# Reading a nanobody interface with a BrnT family toxin

The target was a bacterial toxin of the BrnT family. Its binding site combined a largely hydrophobic stretch, running from a helix through a loop into a strand, with neighboring strands and the target's C-terminal end.

Target sequence: MDVYFVLNGVTFVWNEEKAWINPSNHDGVTFQQATEAFFDPFLVVVDASRNDEQRDAVIGLDRRWNLLYVVYIERENDIIRIISARKATRKEREYYES

The binder was a nanobody (VHH) with this starting sequence: EVQLVESGGGVVQPGGSLRLSCAASGFTVSDYLLYWYRQAAGIERELIASINFFNITWYVDSVKGRFTISRDNSENTMYLQMNSLRAEDTGLYYCAAQPRHVSEGKRFYWGQGTLVTVSS

Co-folded model of the target and the binder:
């Protein structure tokens, strides 16, 4: 089941079950928290493709200055689908800060 | 070669308006994160507005509600509409751009700046 979430006029969508599981798999990171990374003016985008499916990830700060790695897909009508979210690794943080 | 050229700066009275333009060449503005910075005399440059390739905008609190960043993909140009200008808005205004994907590392491109003076 898809859940729609609006932050500052931007629409995100995600699978309810994946969102429910994500914090237990990723140090408490929620999909709601992950939406905040898209508002980081210095976010970067990296390739996150797996198996023949093309995907990107945003590396960006949430409102509490945690650096997140957020896998997403762009949907029609400027909707952003969140696939997974976690804290950035040390190497990803170094890349973001470089 | 990537170039950014600002225009539209000038002298204006408090409460007035200006529209700054940032013409881009060597890249497509829709594929970049785009920024406006300003620099007052004796102060470091500060980020005041940005727009990313998701069309998500950001503004520093001092300009929220008064300034609007936008882009026109057909003209390959970014804009900053500045309304209700105040003396403290005086400074050099720079546009800047960063690519969407940075496969080898981050690269920031800067314009030369355009002067805005708000005085009565």
């Amino acid at each position: 089941m898809d859940v729609y979430f609006v932050l500052n006029g931007v629409t995100f969508v995600w699978n309810e079950e994946k969102a429910w599981i994500n914090p237990s798999n990723h140090d408490g990171v929620t999909f709601q928290q992950a939406t905040e990374a898209f508002f980081d003016p210095f976010l970067v985008v990296v390739d996150a493709s797996r198996n023949d499916e093309q995907r990107d990830a945003v590396i960006g700060l949430d409102r509490r200055w945690n650096l997140l790695y957020v896998v997403y897909i762009e949907r029609e009508n400027d909707i952003i689908r969140i696939i997974s979210a976690r804290k950035a690794t040390r190497k990803e943080r170094e890349y973001y800060e470089s | 070669e990537v170039q950014l050229v600002e225009s539209g700066g000038g002298v204006v009275q408090p409460g007035g308006s200006l529209r700054l333009s940032c013409a881009a060449s060597g890249f497509t503005v829709s594929d970049y994160l785009l920024y406006w910075y300003r620099q007052a005399a004796g102060i470091e440059r500060e980020l005041i507005a940005s727009i990313n390739f998701f069309n998500i905008t950001w503004y520093v609190d001092s300009v929220k509600g008064r300034f609007t960043i936008s882009r026109d993909n057909s003209e390959n140009t970014m804009y900053l509409q500045m309304n209700s200008l105040r003396a403290e808005d005086t400074g050099l205004y720079y546009c800047a751009a960063q690519p969407r994907h940075v496969s080898e590392g981050k690269r920031f491109y800067w314009g030369q700046g355009t002067l805005v003076t708000v005085s009565s």

All structures and outcomes here were computed, and none was tested experimentally. Residues are numbered sequentially along each chain, without an antibody numbering scheme. Each design was built from and compared with the parent sequence, meaning the best sequence up to that point.

## CDR1 and CDR2 around the target's helix

The first design carried I56F in CDR2, where isoleucine had rested against target V10, F38 and F39. It scored below the parent sequence. The phenylalanine kept target F39 and reached N8 but left V10 and F38, suggesting that the ring fitted this patch less well than a compact, branched side chain.

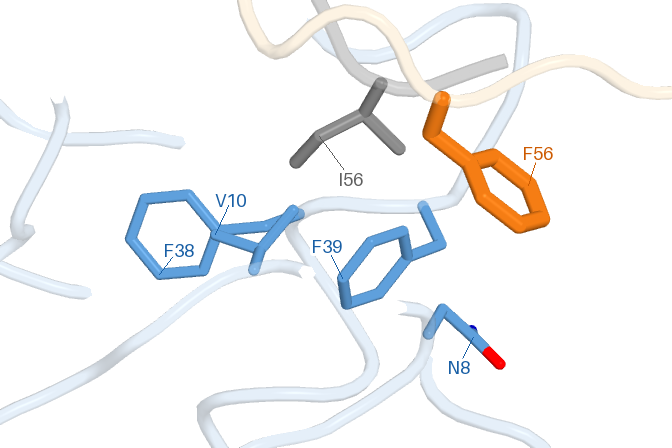
Binder I56F is shown with the old side chain in gray, the new one in orange, and target N8, V10, F38 and F39 in blue. In every panel, a dashed line is a polar contact in that particular model; the description keeps to bonds found in a majority of the models.

Y35L and N52I came together. In CDR1, Y35 had hydrogen-bonded to the backbone of target P41 and lain against P41 and F42, while binder N52 had bonded to the backbone of target F38. The pair was predicted to diminish binding sharply, and no reliable pose emerged. Neither new side chain can form hydrogen bonds, a plausible cause, though their effects could not be separated.

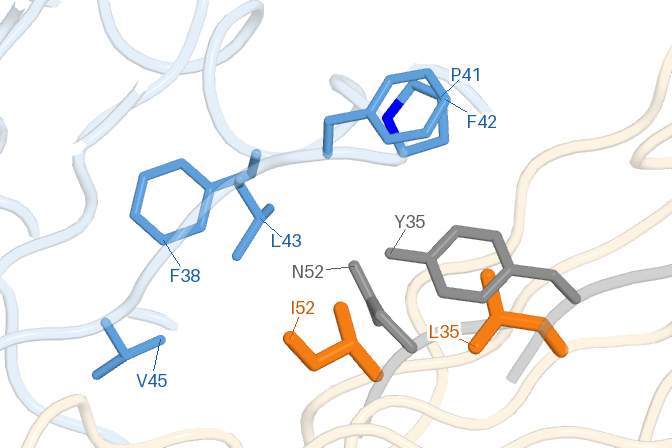
Binder Y35L and N52I are shown with target F38, P41, F42, L43 and V45.

The next design combined S50T and F54H in CDR2. S50 had only grazed target P41, whereas F54 had sat among target F38, V58, Y72, E74 and I80. This design scored far below the parent sequence. The threonine met target P41, while binder Y35 lost its packing there. The histidine hydrogen-bonded to target Y72 but gave up F38 and V58. A polar ring may have suited this mostly hydrophobic pocket poorly, although S50T could also have contributed.

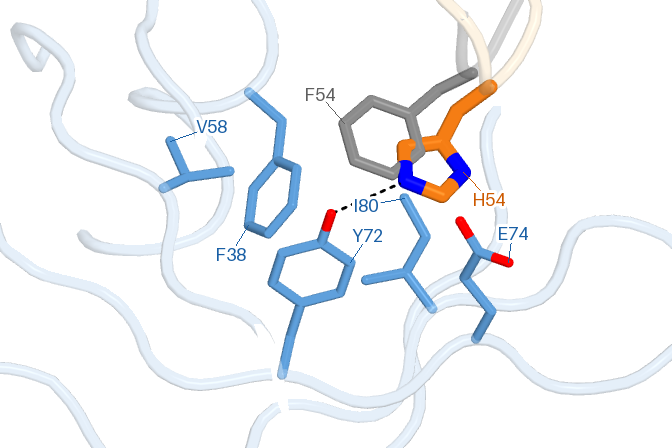
Binder F54H is shown among target F38, V58, Y72, E74 and I80.

F54L changed that same pocket residue alone. Predicted binding was about the same, and the parent sequence stayed. Leucine retained only target F38 and E74, so the pocket apparently did not require an aromatic ring.

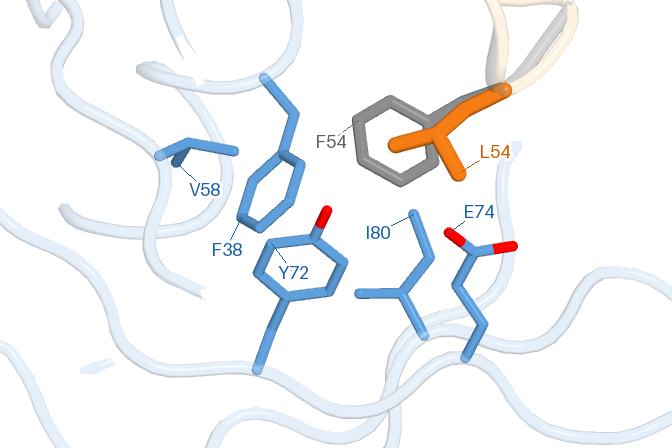
Binder F54L appears with target F38, V58, Y72, E74 and I80.

## CDR3 along the target's strand and C-terminal end

K106T and F108R both altered CDR3. K106 had touched target V44 and hydrogen-bonded to the backbone of Y96, and F108 had leaned on target F42. The design scored level with the parent sequence and was set aside. Threonine bonded to target S98 and arginine still lay against F42. Binder V102 also gained a backbone hydrogen bond with target V45 and contact with V46, so gains may have balanced losses.

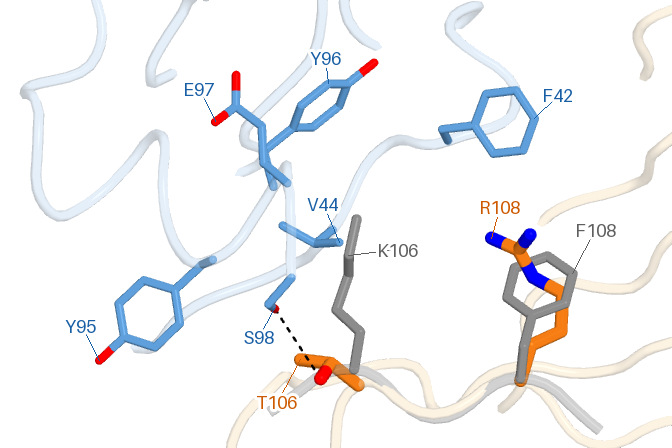
Binder K106T and F108R are shown near target F42, V44, Y96 and S98.

H101L replaced a histidine that had touched target V45 and V46 and hydrogen-bonded to D56. Predicted binding hardly changed, and the mutation was not kept. Leucine merely brushed target V45, and binder Y35 lost its packing against target P41. The histidine's contacts therefore seemed less important than they looked.

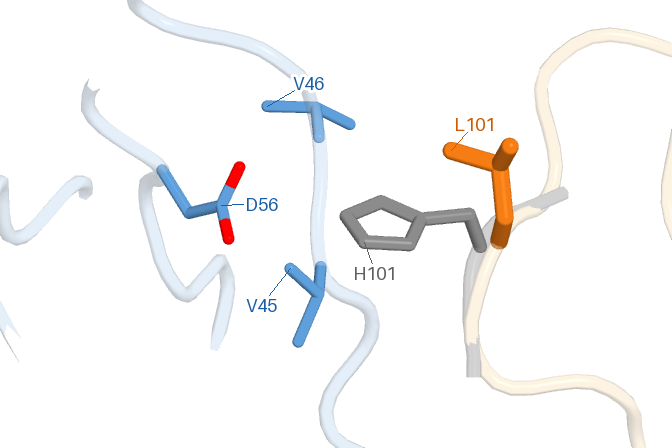
Binder H101L is shown beside target V45, V46 and D56.

S50N was paired with R100L, changing the serine near target P41 and an arginine that had formed a salt bridge with target E74. The design was predicted to bind far worse. The asparagine met target P41, the leucine met target V45, and the backbones of binder L100 and V102 bonded to that valine. However, the salt bridge vanished, binder F53 left target L43 and V45, and binder F54 left target E74. Losing the charge pair may have unsettled CDR2, but so might enlarging position 50.

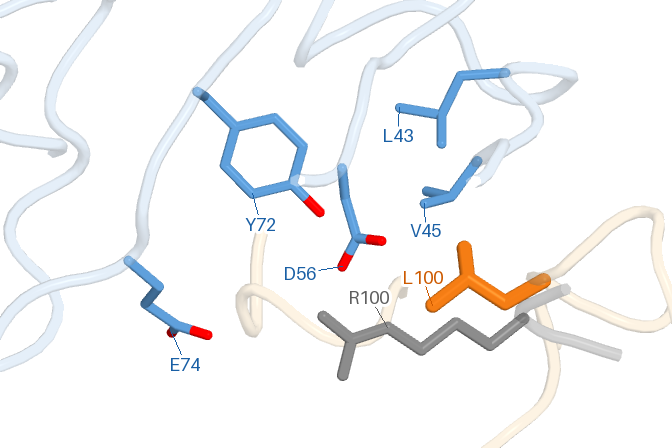
Binder R100L appears with target L43, V45, D56, Y72 and E74.

## The hydrophobic surface around the target's loop

L33F enlarged a CDR1 residue that had rested on target L43. It scored below the parent sequence. Phenylalanine kept that contact, but binder F53 lost target L43 and binder Y35 lost its packing on target P41. The new ring probably crowded its neighbors.

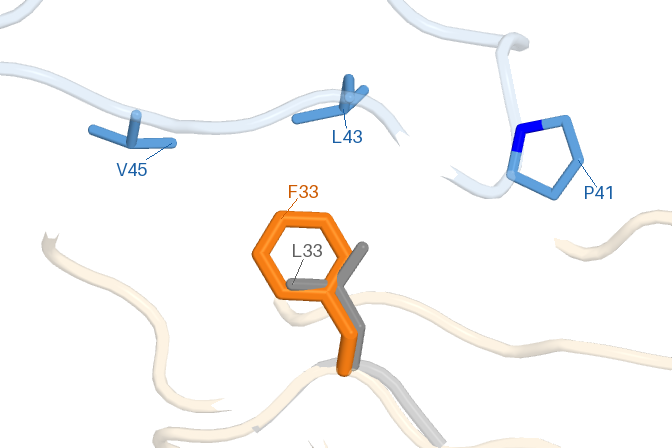
Binder L33F is shown near target P41, L43 and V45.

F54Y added a hydroxyl to the ring held among target F38, V58, Y72, E74 and I80. The mutation was predicted to diminish binding. Tyrosine hydrogen-bonded to target Y72 and E74 but, like histidine, lost F38 and V58. Polar groups must shed water to enter an interface, and the new bonds apparently did not repay that cost and the lost packing.

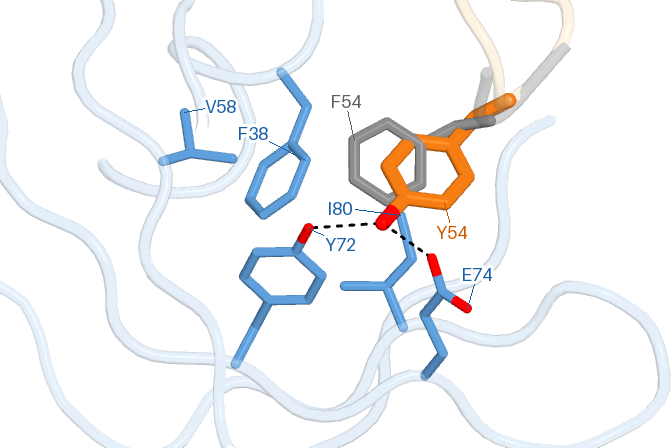
Binder F54Y is shown among target F38, V58, Y72, E74 and I80.

Y35F with I56W removed the hydroxyl that had bonded to the backbone of target P41 and enlarged the residue against target V10, F38 and F39. The result fell far below the parent sequence. The binder could not be placed with confidence, leaving no new contacts to interpret. The missing bond, the tryptophan's bulk or both may have been responsible.

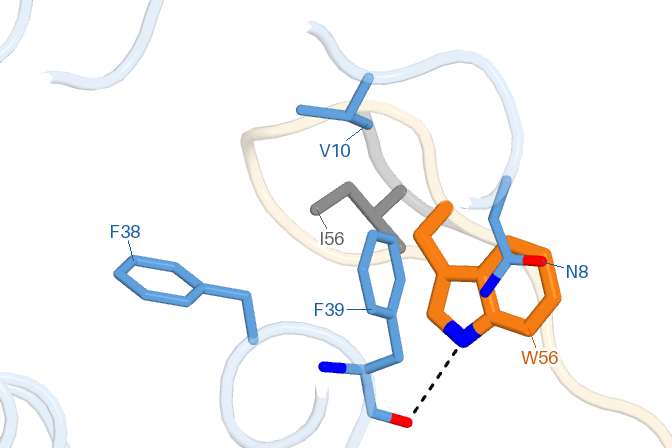
Binder I56W appears with target N8, V10, F38 and F39.

Another design joined I56L, at that same patch, with V102L in CDR3, where the valine's backbone had hydrogen-bonded to target Y95. It was predicted to bind much worse. Yet binder L56 still touched target V10, F38 and F39, while binder L102 met target V44, V46 and Y95 and paired its backbone with V45. These contacts did not explain the drop.

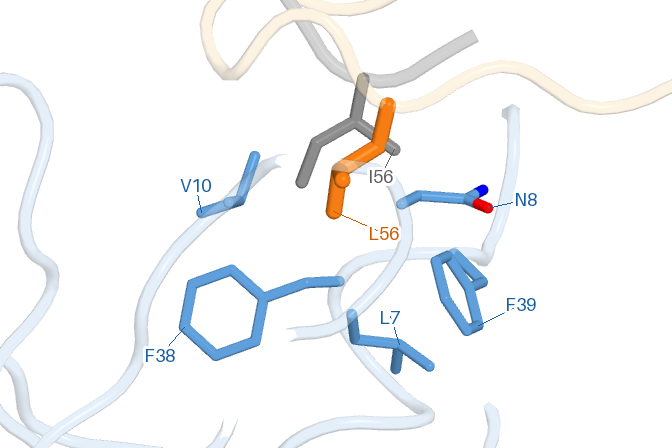
Binder I56L is shown beside target L7, N8, V10, F38 and F39.

W58I and S103F changed a CDR2 tryptophan that had lain on target P41 and a CDR3 serine that had scarcely reached target Y95. The design scored about even with the parent sequence and was not carried forward. Isoleucine touched target F39 instead, and the phenylalanine's backbone bonded to target Y95. Both positions may have been tolerant, or their effects may have canceled.

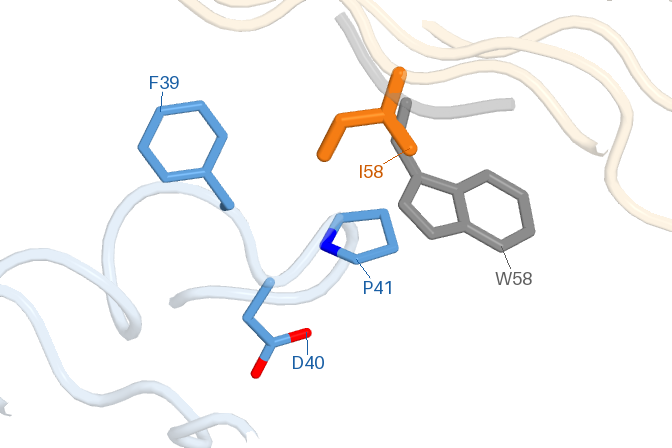
Binder W58I is shown with target F39, D40 and P41.

## CDR3 and CDR2 where the target's loop meets its strand

Q98R altered a CDR3 glutamine that had made only glancing contact with target F42, L43 and V44. It was predicted to boost binding, and this design became the parent sequence. Arginine hydrogen-bonded to the backbone of target L43. Further along, binder H101 gained target D47, and binder V102 gained target V46 and a backbone bond with V45. The longer side chain probably reached a carbonyl that glutamine had missed, helping CDR3 settle along the strand.

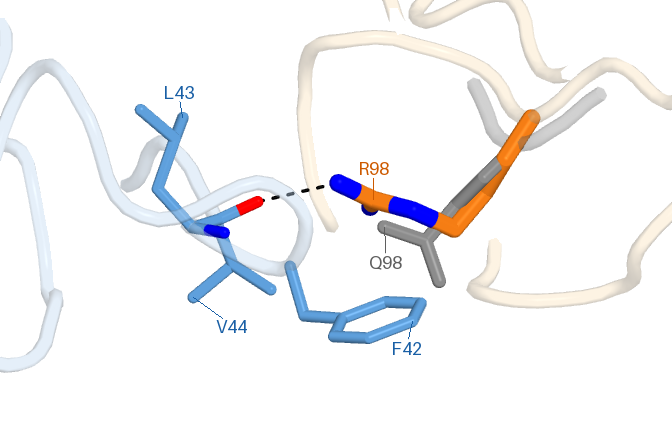
Binder Q98R is shown beside target F42, L43 and V44.

N52L and H101K were then made together. N52 had bonded to the backbone of target F38, and H101 had touched target V45, V46 and D47 while bonding to the D47 backbone. The design scored below the new parent sequence. Leucine met target F39, P41 and L43, and lysine touched target V45 and formed a salt bridge with D56. Nearby contacts shifted: binder F53 gained target F38 and V58, binder F54 traded target F38 for D78, and CDR1 lost packing on target P41 and L43. This rearrangement and the lost backbone bonds may have outweighed the salt bridge.

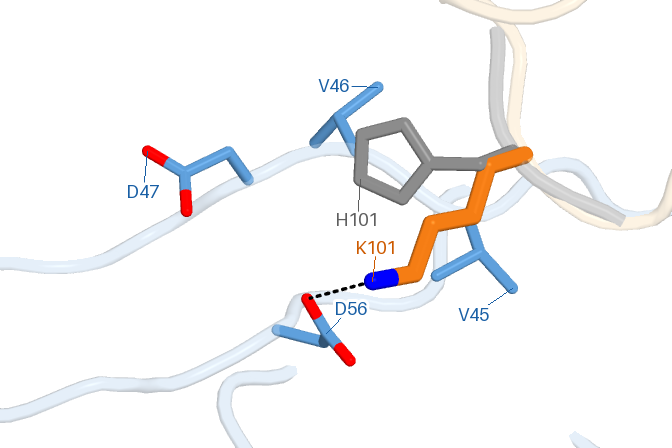
Binder H101K appears with target V45, V46, D47 and D56.

T57K changed a CDR2 residue that had no persistent contact with the target. Predicted binding was essentially unchanged, so threonine stayed. Lysine found no lasting partner either, as would be expected of a position facing away from the interface.

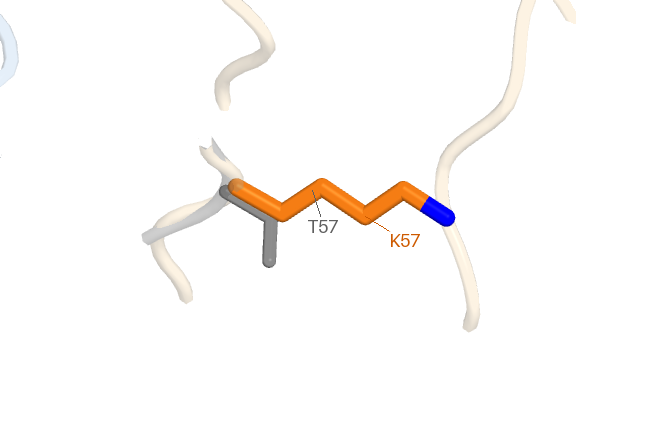
Binder T57K is shown with no target residue close enough to draw.

F54M replaced the ring surrounded by target F38, V58, Y72, E74 and I80. It scored on a par with the parent sequence, which was retained. Methionine kept target F38 and I80, and binder R98 gained a bond to the backbone of target F42. As with leucine, a nonpolar side chain that still reached target F38 seemed sufficient.

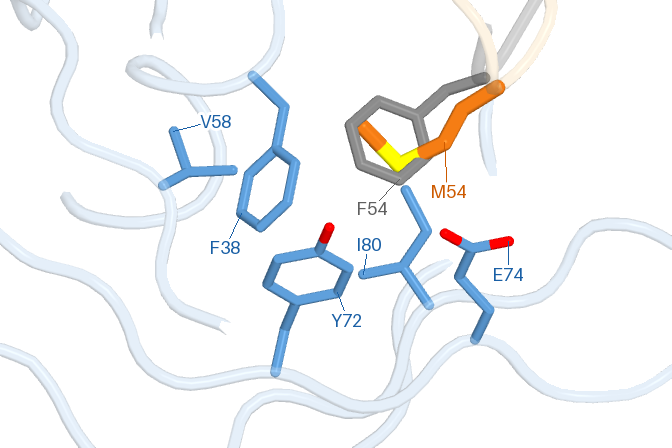
Binder F54M is shown among target F38, V58, Y72, E74 and I80.

R98Y exchanged the arginine that had bonded to the backbone of target L43. The design was predicted to bind worse. Tyrosine made no lasting contact, binder H101 lost its packing on target V46 and D47, and binder V102 lost its backbone bond with target V45. This roughly reversed the gains from Q98R, supporting the idea that arginine helped position CDR3.

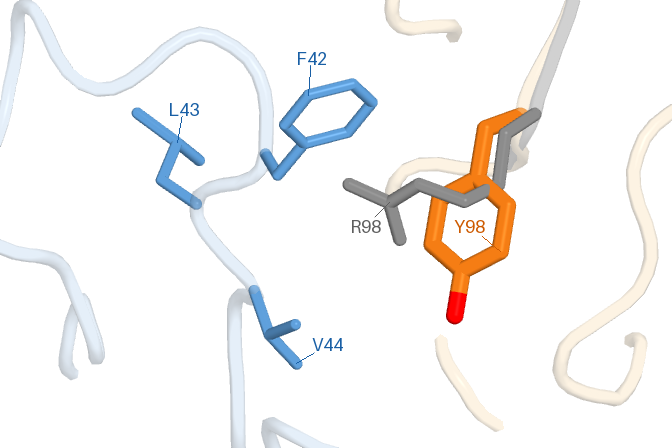
Binder R98Y is shown beside target F42, L43 and V44.

## CDR1 and its neighbors over the target's loop

L33H and F53V changed two residues that had both pressed on target L43, with binder F53 also covering target V45. The design scored far above the parent sequence and replaced it. Histidine only skimmed target L43 and V45, and valine had no steady partner. Instead, binder F54 gained target L43 and V45, and binder V102 packed against target V45, although binder R100 lost hydrogen bonds to target V45 and Y72. Reduced crowding may have let F54 sit more fully against the target, but neither mutation was tested alone.

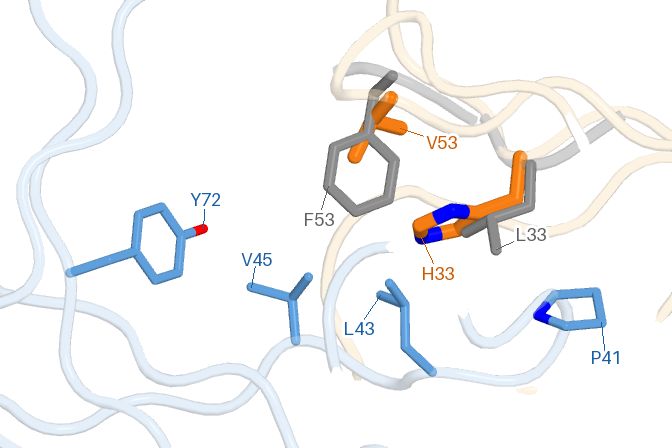
Binder L33H and F53V appear with target P41, L43, V45 and Y72.

Y35I replaced the tyrosine that had bonded to the backbone of target P41 and rested on F42. It was predicted to diminish binding. Isoleucine made no persistent contact. Binder R98 picked up a bond to the target's P41 backbone, but binder L47 and F108 lost target P41 and F42, respectively. The tyrosine probably supplied both reach and a hydrogen bond, consistent with the earlier paired mutations at this position.

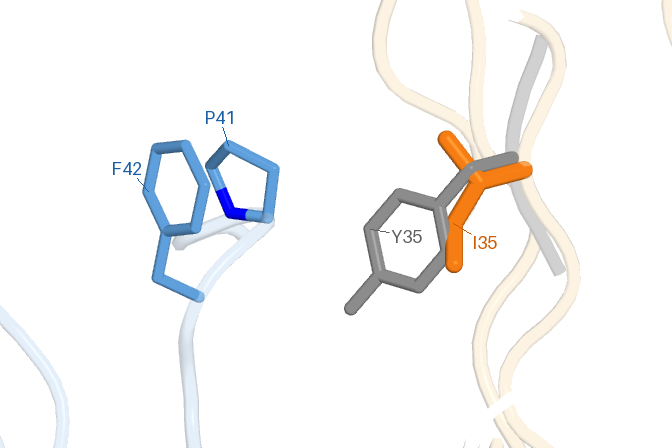
Binder Y35I is shown with target P41 and F42.

## The whole interface

The best design carried L33H, F53V and Q98R. It had a confidently modeled interface and was predicted to bind far better than the starting nanobody.

Its sequence was: EVQLVESGGGVVQPGGSLRLSCAASGFTVSDYHLYWYRQAAGIERELIASINVFNITWYVDSVKGRFTISRDNSENTMYLQMNSLRAEDTGLYYCAARPRHVSEGKRFYWGQGTLVTVSS

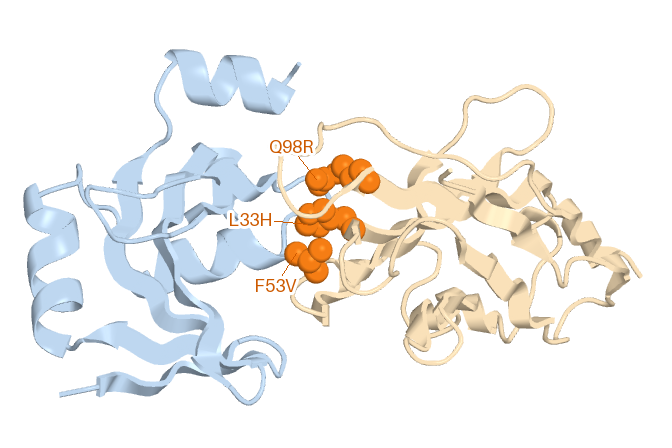
The whole final complex is shown with the target in pale blue, the binder in pale orange, and side chains that differ from the start as orange spheres.

The predictions favored hydrophobic packing framed by hydrogen bonds to the target's backbone. In the binder, Y35 bonded to target P41, N52 to target F38 and R98 to target L43, although N52 was never changed alone. Binder position 54 suited a nonpolar side chain, whether phenylalanine, leucine or methionine, and position 56 did best with isoleucine against target V10, F38 and F39. Binder L47, W58 and F108 covered the target's loop, while V102 lay along its strand. The binder combination H33 and V53 was strongly favored over the original leucine and phenylalanine.

The predictions argued against polar rings at binder position 54, aromatic residues at 56, tyrosine at 98, phenylalanine at 33 alongside F53, and any tested replacement of Y35. They also favored keeping binder S50, V102 and the R100 salt bridge with target E74, though that evidence came only from paired mutations. Added polar contacts generally did not help when they came at the cost of packing around target F38.